# Designing an antibody Fv against a DUF1257 domain-containing protein

The target was a DUF1257 domain-containing protein from an Armatimonadota bacterium, possibly a single domain of it: MSRYVMVKTQLRDLRLLRETLQGMGCSVQEGAAVRLMAGERRADLVAQTPAGSVGFVQAGEDVRAVGMEELLRREAFRRFLEQVTQQYARRQVMAEAERAGYRLVEETVEADNTIRLVVRRW

The starting Fv, numbered sequentially along each chain, was: VH: EVQLVQSGAEVKKPGDSLKISCKGSGYTFTKFWIGWVRQKPGKGLEWMGIIYPDDSDTRYSPSSLGQVSISVDKSISTAYLQWSSLKASDTAMYYCARQRDDDFYYGLTRDLEYWGQGTLVTVSS VL: QSVLTQPPSVSAAPGQKVTISCSGSNSNIGENYVSWYQQLPETAPKLLIYENSKRPSGIPDRFSGSKSGTSATLGITGLQTGDEADYYCGTDGDNGSTRVFGTGTKVTVL

This is the structural model for those sequences.
Amino acid sequence: MSRYVMVKTQLRDLRLLRETLQGMGCSVQEGAAVRLMAGERRADLVAQTPAGSVGFVQAGEDVRAVGMEELLRREAFRRFLEQVTQQYARRQVMAEAERAGYRLVEETVEADNTIRLVVRRW
Amino acid sequence: EVQLVQSGAEVKKPGDSLKISCKGSGYTFTKFWIGWVRQKPGKGLEWMGIIYPDDSDTRYSPSSLGQVSISVDKSISTAYLQWSSLKASDTAMYYCARQRDDDFYYGLTRDLEYWGQGTLVTVSS
Amino acid sequence: QSVLTQPPSVSAAPGQKVTISCSGSNSNIGENYVSWYQQLPETAPKLLIYENSKRPSGIPDRFSGSKSGTSATLGITGLQTGDEADYYCGTDGDNGSTRVFGTGTKVTVL
């Protein structure tokens, strides 16, 4: 029988995560009371992704992904979560740069999916 | 440093029971999958199964299911592989191995990075 | 049943390059990350490549991995006598609850 699992991520802020997921085109439900395994898990966000339905929960300072084990172990999901992490980090950097009076002048996606951002003061 | 130390070589007869061990140290034992891999004389690697020590979630290969039992004793950081009745075809080297550290996905990777030294089991009449 | 097929052996002179193929199916190699293991004579296996192409700490960059479709490849450049070993690919099995190793490839250094 398939099991639901909870996986630690590098994500920390659910609001920023929701915005990231929405910006990537995922439909996102907030505060969904989804009992994922024997009614034991609630998800703070549930996203419909190309890799399937994935929940996210705040566990202390960390956000964790929740879903079917078979789905979360597939390469498609791992690549999706890498993209989420990348776009999440981009949004975090841009928010900090804009608060400090900078704006984006160049953005490059490198072969390892690292995003390079060049920012300048006004 | 992560270490896995296995019990010593065994010489047995068909029909004997056997329990071999794999003691983990240098890490939090309950947080990582432990797998068992066998290698029959002159043959390749064969994945037998894995166990997550925290809750004893256990997964077996089709050839191992019902033939062998994988278990843990968390209090002494030890995993076990156990037969109720050995066969001559169980003659092999048996390795335990711990899942790779995963910077992003704790508990999901089943890649085996840290390996025990192996336990040779010889079953002959 | 699910079998990851590798050539039984490959050989080359010191300094040359060898490649080792690993053929599977969509449900194993196609959908899942591939790893590679080195087994030196009389020793336990050692992880060389994970997530198709990444190297654990301590593995030199002359070992490389790639995946295309339902096939994966291990490359070894600058072949050394110490590379003479058996090499195995590994990935998740067809239903994702099990793992499977390839049939193994013996590398001989001439």

All structures and binding outcomes here were predicted by a computational model, not measured.

## Round 1: heavy-chain Y105F/Y106F

Both changes removed a hydroxyl from CDR-H3. Tyr105 had packed against target Val7, Arg78 and Leu81 and hydrogen-bonded to the Arg78 backbone, while Tyr106 only grazed Val7 and Lys8. The pair was predicted to be neutral. Phe105 retained just the Leu81 contact and Phe106 stayed peripheral, suggesting that neither hydroxyl was essential. The starting design remained the reference.

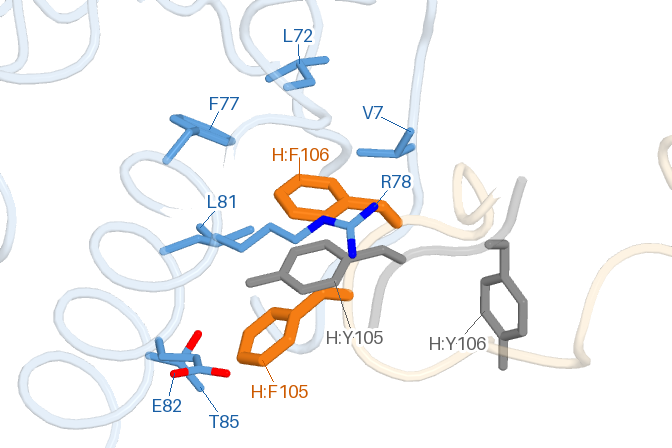
Heavy-chain Y105F/Y106F, with old side chains in gray, new ones in orange and target residues, including Val7, Arg78 and Leu81, in blue. Only one of the repeated predictions is pictured each time, with dashes for its possible hydrogen bonds; only those that persist from model to model count as bonds in the text.

## Round 2: heavy-chain G107D/L108V

In CDR-H3, Gly107 had no steady target contact. Leu108 lay against target Val7, Leu72 and Arg73, its backbone hydrogen-bonding to Arg73.

The variant far outperformed the reference in silico and replaced it. Asp107 packed against target Val5 and hydrogen-bonded to the Met6 backbone, while Val108 kept leucine's contacts and added Val5. Heavy-chain Trp33 and Tyr52 also met target Arg3, although heavy-chain Asp102 lost its salt bridge to Arg78. The loop probably fitted the target's strand better, but neither change could be credited alone.

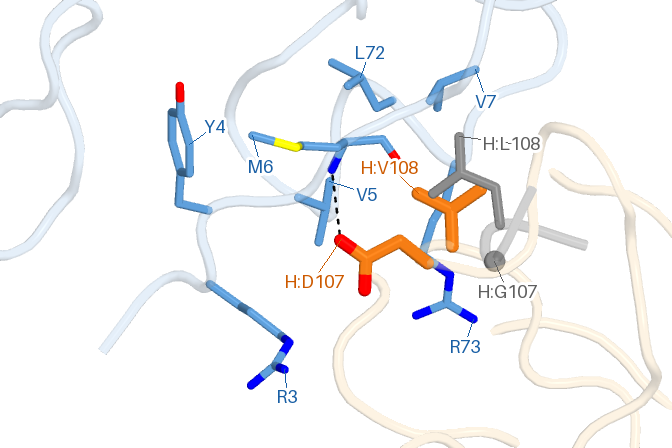
Heavy-chain G107D/L108V beside target Val5, Met6, Val7, Leu72 and Arg73.

## Round 3: heavy-chain R110Y

Arg110 in CDR-H3 formed a salt bridge with target Glu69 and packed against Arg73, close to the like charges of Arg3 and Arg73. Tyrosine was predicted to weaken binding greatly and was rejected. No reliable pose emerged. The salt bridge may have been worth more than any relief from repulsion.

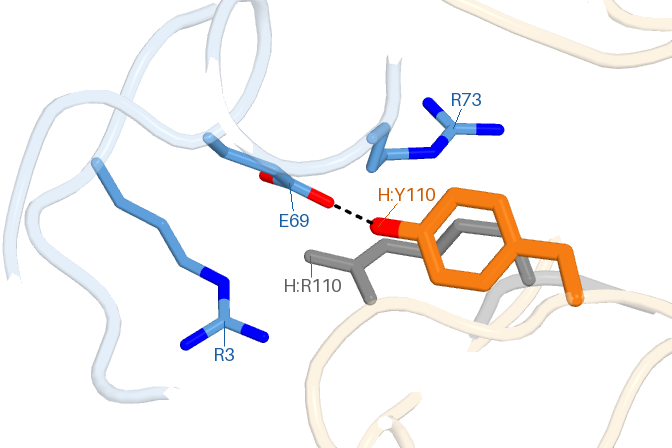
Heavy-chain R110Y with target Arg3, Glu69 and Arg73.

## Round 4: heavy-chain F104Y/R110Y

Tyrosine again replaced the Glu69 partner Arg110, and also Phe104, which packed against target Lys8 and Gln10 and shared a backbone hydrogen bond with Lys8. This pair scored far below the reference and was dropped. The model could not place it confidently, a result that R110Y alone had already produced.

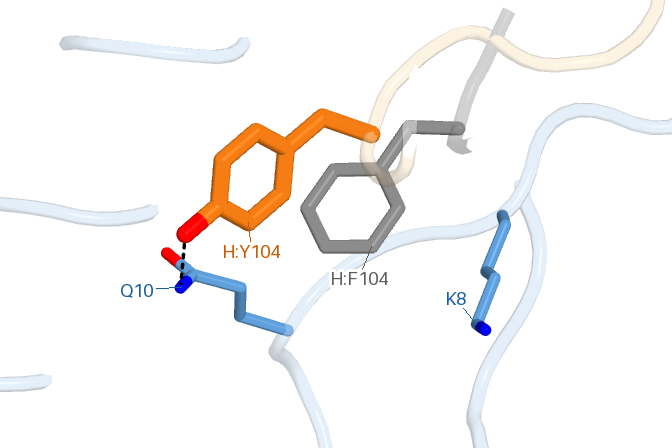
Heavy-chain F104Y beside target Lys8 and Gln10.

## Round 5: heavy-chain D55E

Asp55 in CDR-H2, a salt-bridge partner of target Arg3, was lengthened by one methylene. The change was predicted to be deleterious, so aspartate stayed. Glu55 kept the bridge and heavy-chain Asp107 gained one to Arg3, but heavy-chain Tyr52 lost its packing on Arg3, and Val108 its packing on Val7. The longer acid apparently disturbed the surrounding fit.

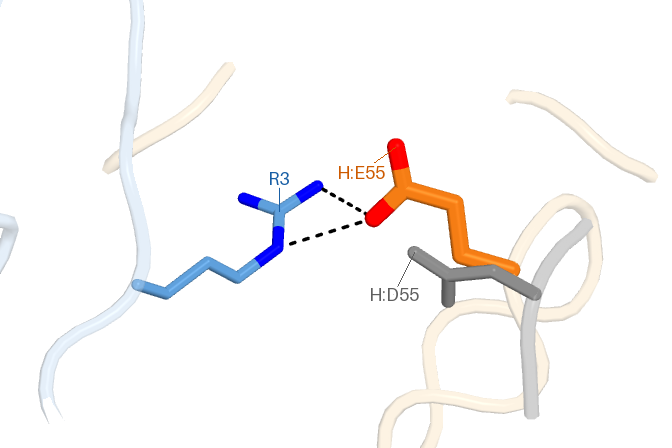
Heavy-chain D55E next to target Arg3.

## Round 6: heavy-chain R59P

Arg59 in CDR-H2 supplied another salt bridge to target Glu69. With proline there, the design underperformed badly in silico and was discarded. Its binding position was uncertain. Proline removes both the charge and a backbone hydrogen-bond donor, and either loss could have mattered.

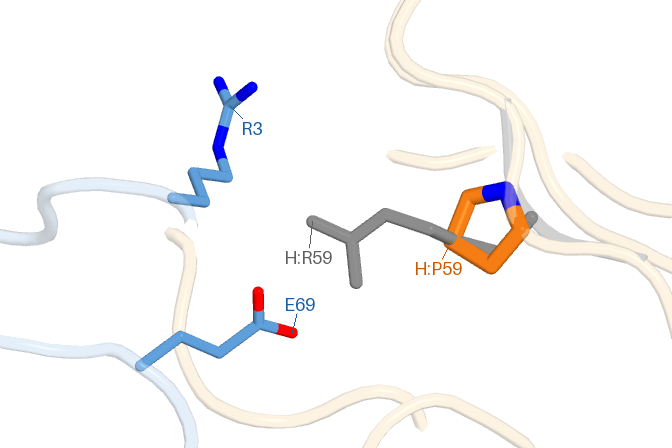
Heavy-chain R59P, overlaid on the earlier design's pose, with target Arg3 and Glu69.

## Round 7: light-chain R99Q

Arg99 in CDR-L3 sat near the like charge of target Arg73. Glutamine was predicted to strengthen binding and entered the reference. It only brushed Arg73, and heavy-chain Tyr105 lost contact with target Leu81. The gain most likely came from removing a repelling charge that had no salt bridge across the interface to offset it.

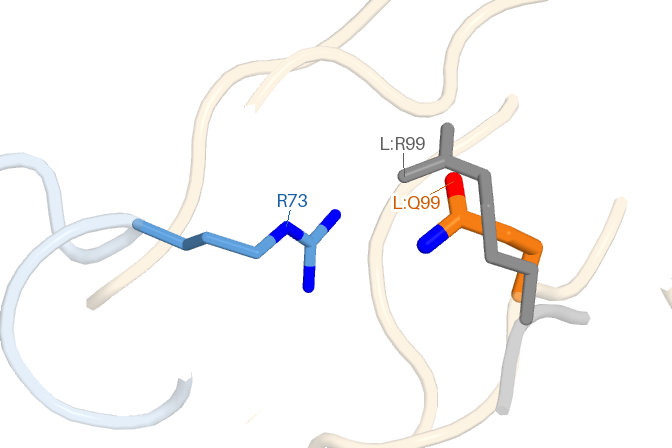
Light-chain R99Q near target Arg73.

## Round 8: heavy-chain F104Y

Phe104, now lying along target Lys8, Thr9 and Gln10, received a hydroxyl as the sole change. This was predicted to be tolerated, with no advantage, and the reference stood. Tyr104 preserved the packing and the backbone hydrogen bond to Lys8. Either ring seemed to serve, further implicating R110Y in round 4.

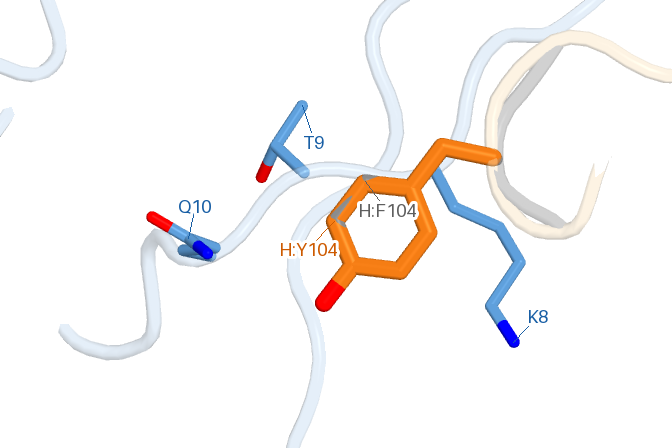
Heavy-chain F104Y along target Lys8, Thr9 and Gln10.

## Round 9: heavy-chain F104D and light-chain D92A

Heavy-chain Phe104 covered target Lys8 through Gln10, and light-chain Asp92 in CDR-L3 formed a salt bridge with target Arg73. Replacing both was predicted to be highly damaging, and neither change was kept. No dependable pose was found. Losing the ring, the bridge or both could have been responsible.

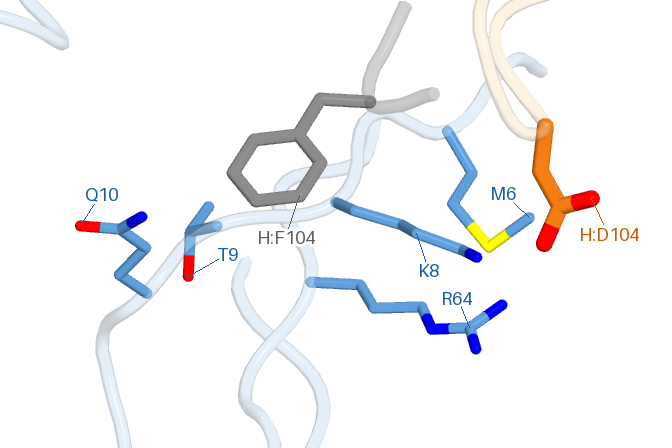
Heavy-chain F104D, overlaid on the earlier design's pose, near target Lys8, Thr9 and Gln10.

## Round 10: heavy-chain Y106H

Tyr106 in CDR-H3 had by now come to rest against target Lys8. The histidine variant scored above the reference and took its place. His106 made no steady target contact, but salt bridges appeared between heavy-chain Asp103 and target Lys8, and between light-chain Glu31 and target Arg74. The benefit was probably indirect, with the smaller ring perhaps freeing Lys8 to pair with Asp103.

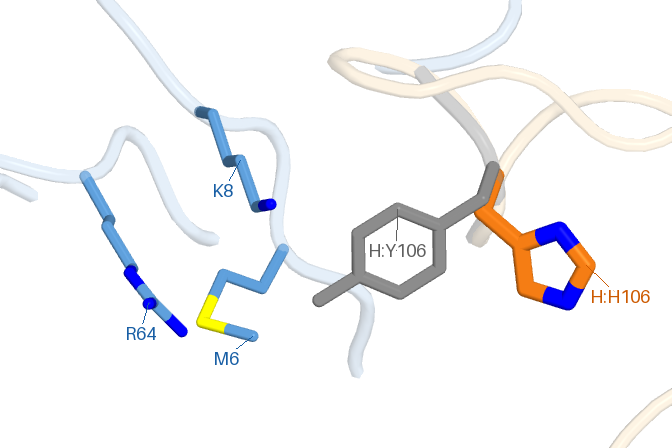
Heavy-chain Y106H with target Met6, Lys8 and Arg64.

## Round 11: heavy-chain D107Y

Asp107 packed against target Val5 and Met6 and hydrogen-bonded to the Met6 backbone. Tyrosine was predicted to weaken binding, so aspartate was retained. Tyr107 still touched Val5 and hydrogen-bonded to Arg3, but no longer engaged Met6. Heavy-chain Trp33 and Tyr52 lost their packing on Arg3, and the Asp103 bridge to Lys8 disappeared. The ring was probably too bulky here.

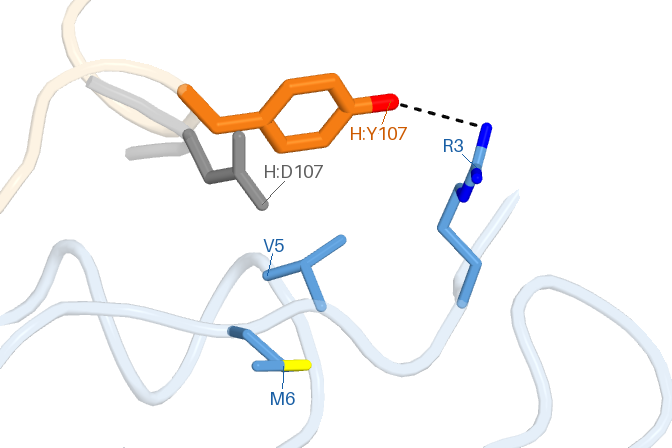
Heavy-chain D107Y beside target Arg3, Val5 and Met6.

## Round 12: heavy-chain R110L

Arg110, still paired with target Glu69 and resting on Arg73, was exchanged for leucine. The variant scored far below the reference and was set aside. Leu110 made no bridge and scarcely reached Arg73. Heavy-chain Asp55 also lost its bridge to target Arg3, and Val108 its hydrogen bond to Arg73. Together with the tyrosine result, this suggested a need for arginine's charge and reach.

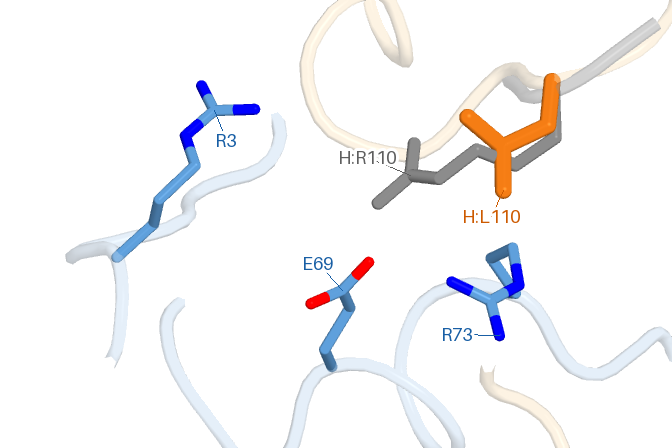
Heavy-chain R110L with target Arg3, Glu69 and Arg73.

## Round 13: heavy-chain F104G and light-chain Y33S

Two rings were removed: heavy-chain Phe104, on target Lys8 through Gln10, and light-chain Tyr33 in CDR-L1, on target Glu75 and Arg78. The combination was predicted to be strongly deleterious and was not adopted. Gly104 kept only the backbone hydrogen bond, and Ser33 hardly touched Glu75. Lost packing was the likely cause, though each ring's share was unresolved.

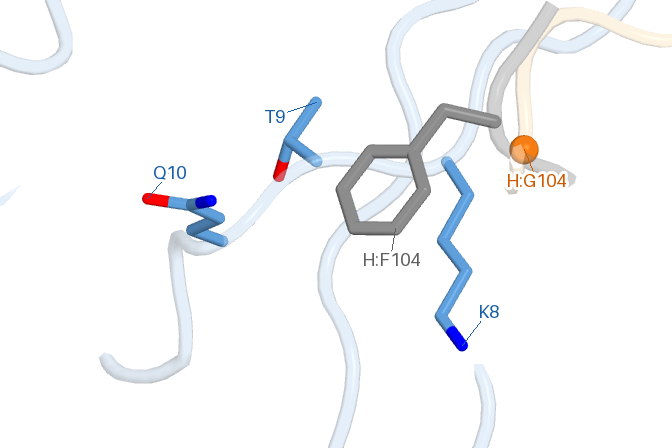
Heavy-chain F104G along target Lys8, Thr9 and Gln10.

## Round 14: heavy-chain W33E and light-chain Y33K

Charged residues replaced heavy-chain Trp33 in CDR-H1, which packed against target Arg3, and light-chain Tyr33, which lay on target Glu75 and Arg78. This design underperformed the reference by a wide margin in silico and was rejected. It had no trustworthy pose. Possible new salt bridges seemingly could not replace the aromatic surfaces, though the two effects could not be separated.

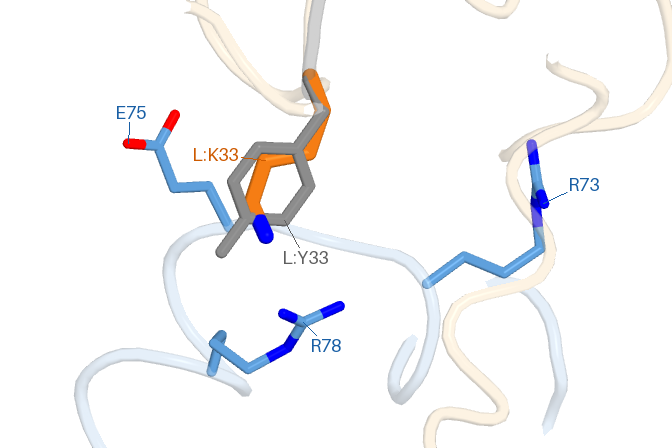
Light-chain Y33K, overlaid on the earlier design's pose, near target Arg73, Glu75 and Arg78.

## Round 15: heavy-chain D103E

Asp103 in CDR-H3, the salt-bridge partner of target Lys8, became glutamate. The change was predicted to be neutral, leaving the reference in place. Glu103 made only glancing contact with Lys8, so that bridge appeared dispensable and may not have explained the gain in round 10.

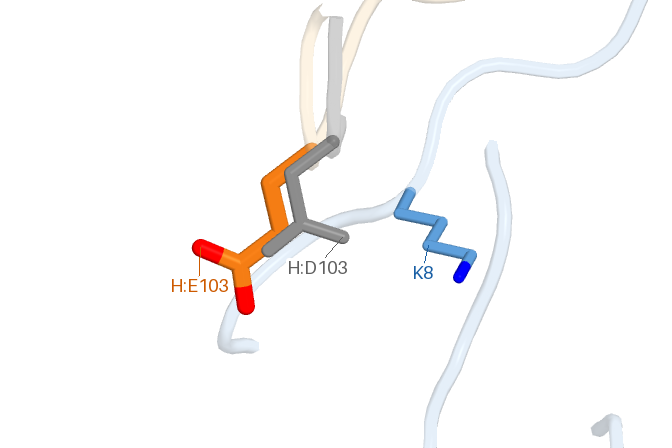
Heavy-chain D103E next to target Lys8.

## The final design

The best design came from round 10 and carried heavy-chain Y106H/G107D/L108V and light-chain R99Q. It scored far above the start, with a confidently predicted interface.

Its sequence was: VH: EVQLVQSGAEVKKPGDSLKISCKGSGYTFTKFWIGWVRQKPGKGLEWMGIIYPDDSDTRYSPSSLGQVSISVDKSISTAYLQWSSLKASDTAMYYCARQRDDDFYHDVTRDLEYWGQGTLVTVSS VL: QSVLTQPPSVSAAPGQKVTISCSGSNSNIGENYVSWYQQLPETAPKLLIYENSKRPSGIPDRFSGSKSGTSATLGITGLQTGDEADYYCGTDGDNGSTQVFGTGTKVTVL

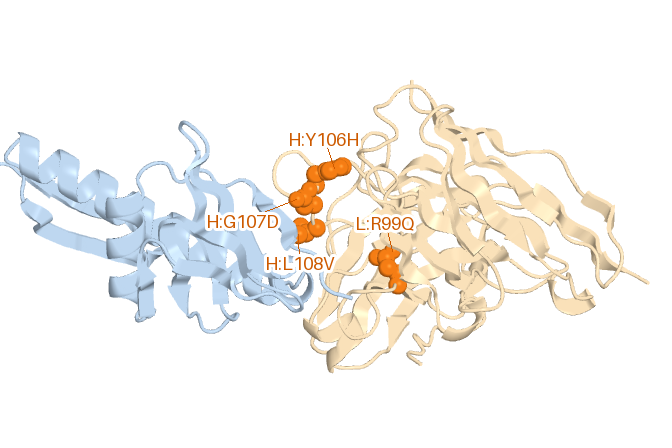
The final complex, with the target in pale blue, the binder in pale orange and side chains differing from the start as orange spheres.

## What the target wanted from a binder

The predictions favored a CDR-H3 fitted closely to target Val5 through Gln10. On the heavy chain, this meant phenylalanine or tyrosine at 104, histidine over tyrosine at 106, and the compact pair of Asp107 at the Met6 backbone and Val108 against Val5, Val7 and Leu72. Positions 103 and 105 accepted conservative changes.

Target Glu69 was best served by heavy-chain Arg59 and Arg110, while target Arg3 was held by heavy-chain Trp33, Tyr52, Asp55 and Asp57. On the light chain, the preferred design placed Asp92 and an uncharged residue at 99 near target Arg73, and Tyr33 against Glu75 and Arg78. Asp92 and both residues numbered 33 were changed only in pairs, leaving their individual importance uncertain.

The predictions argued against removing either Glu69 partner, lengthening heavy-chain Asp55, putting a large ring at heavy-chain 107, stripping out aromatic packing, or leaving a positive charge near Arg73 with no target acid to pair with.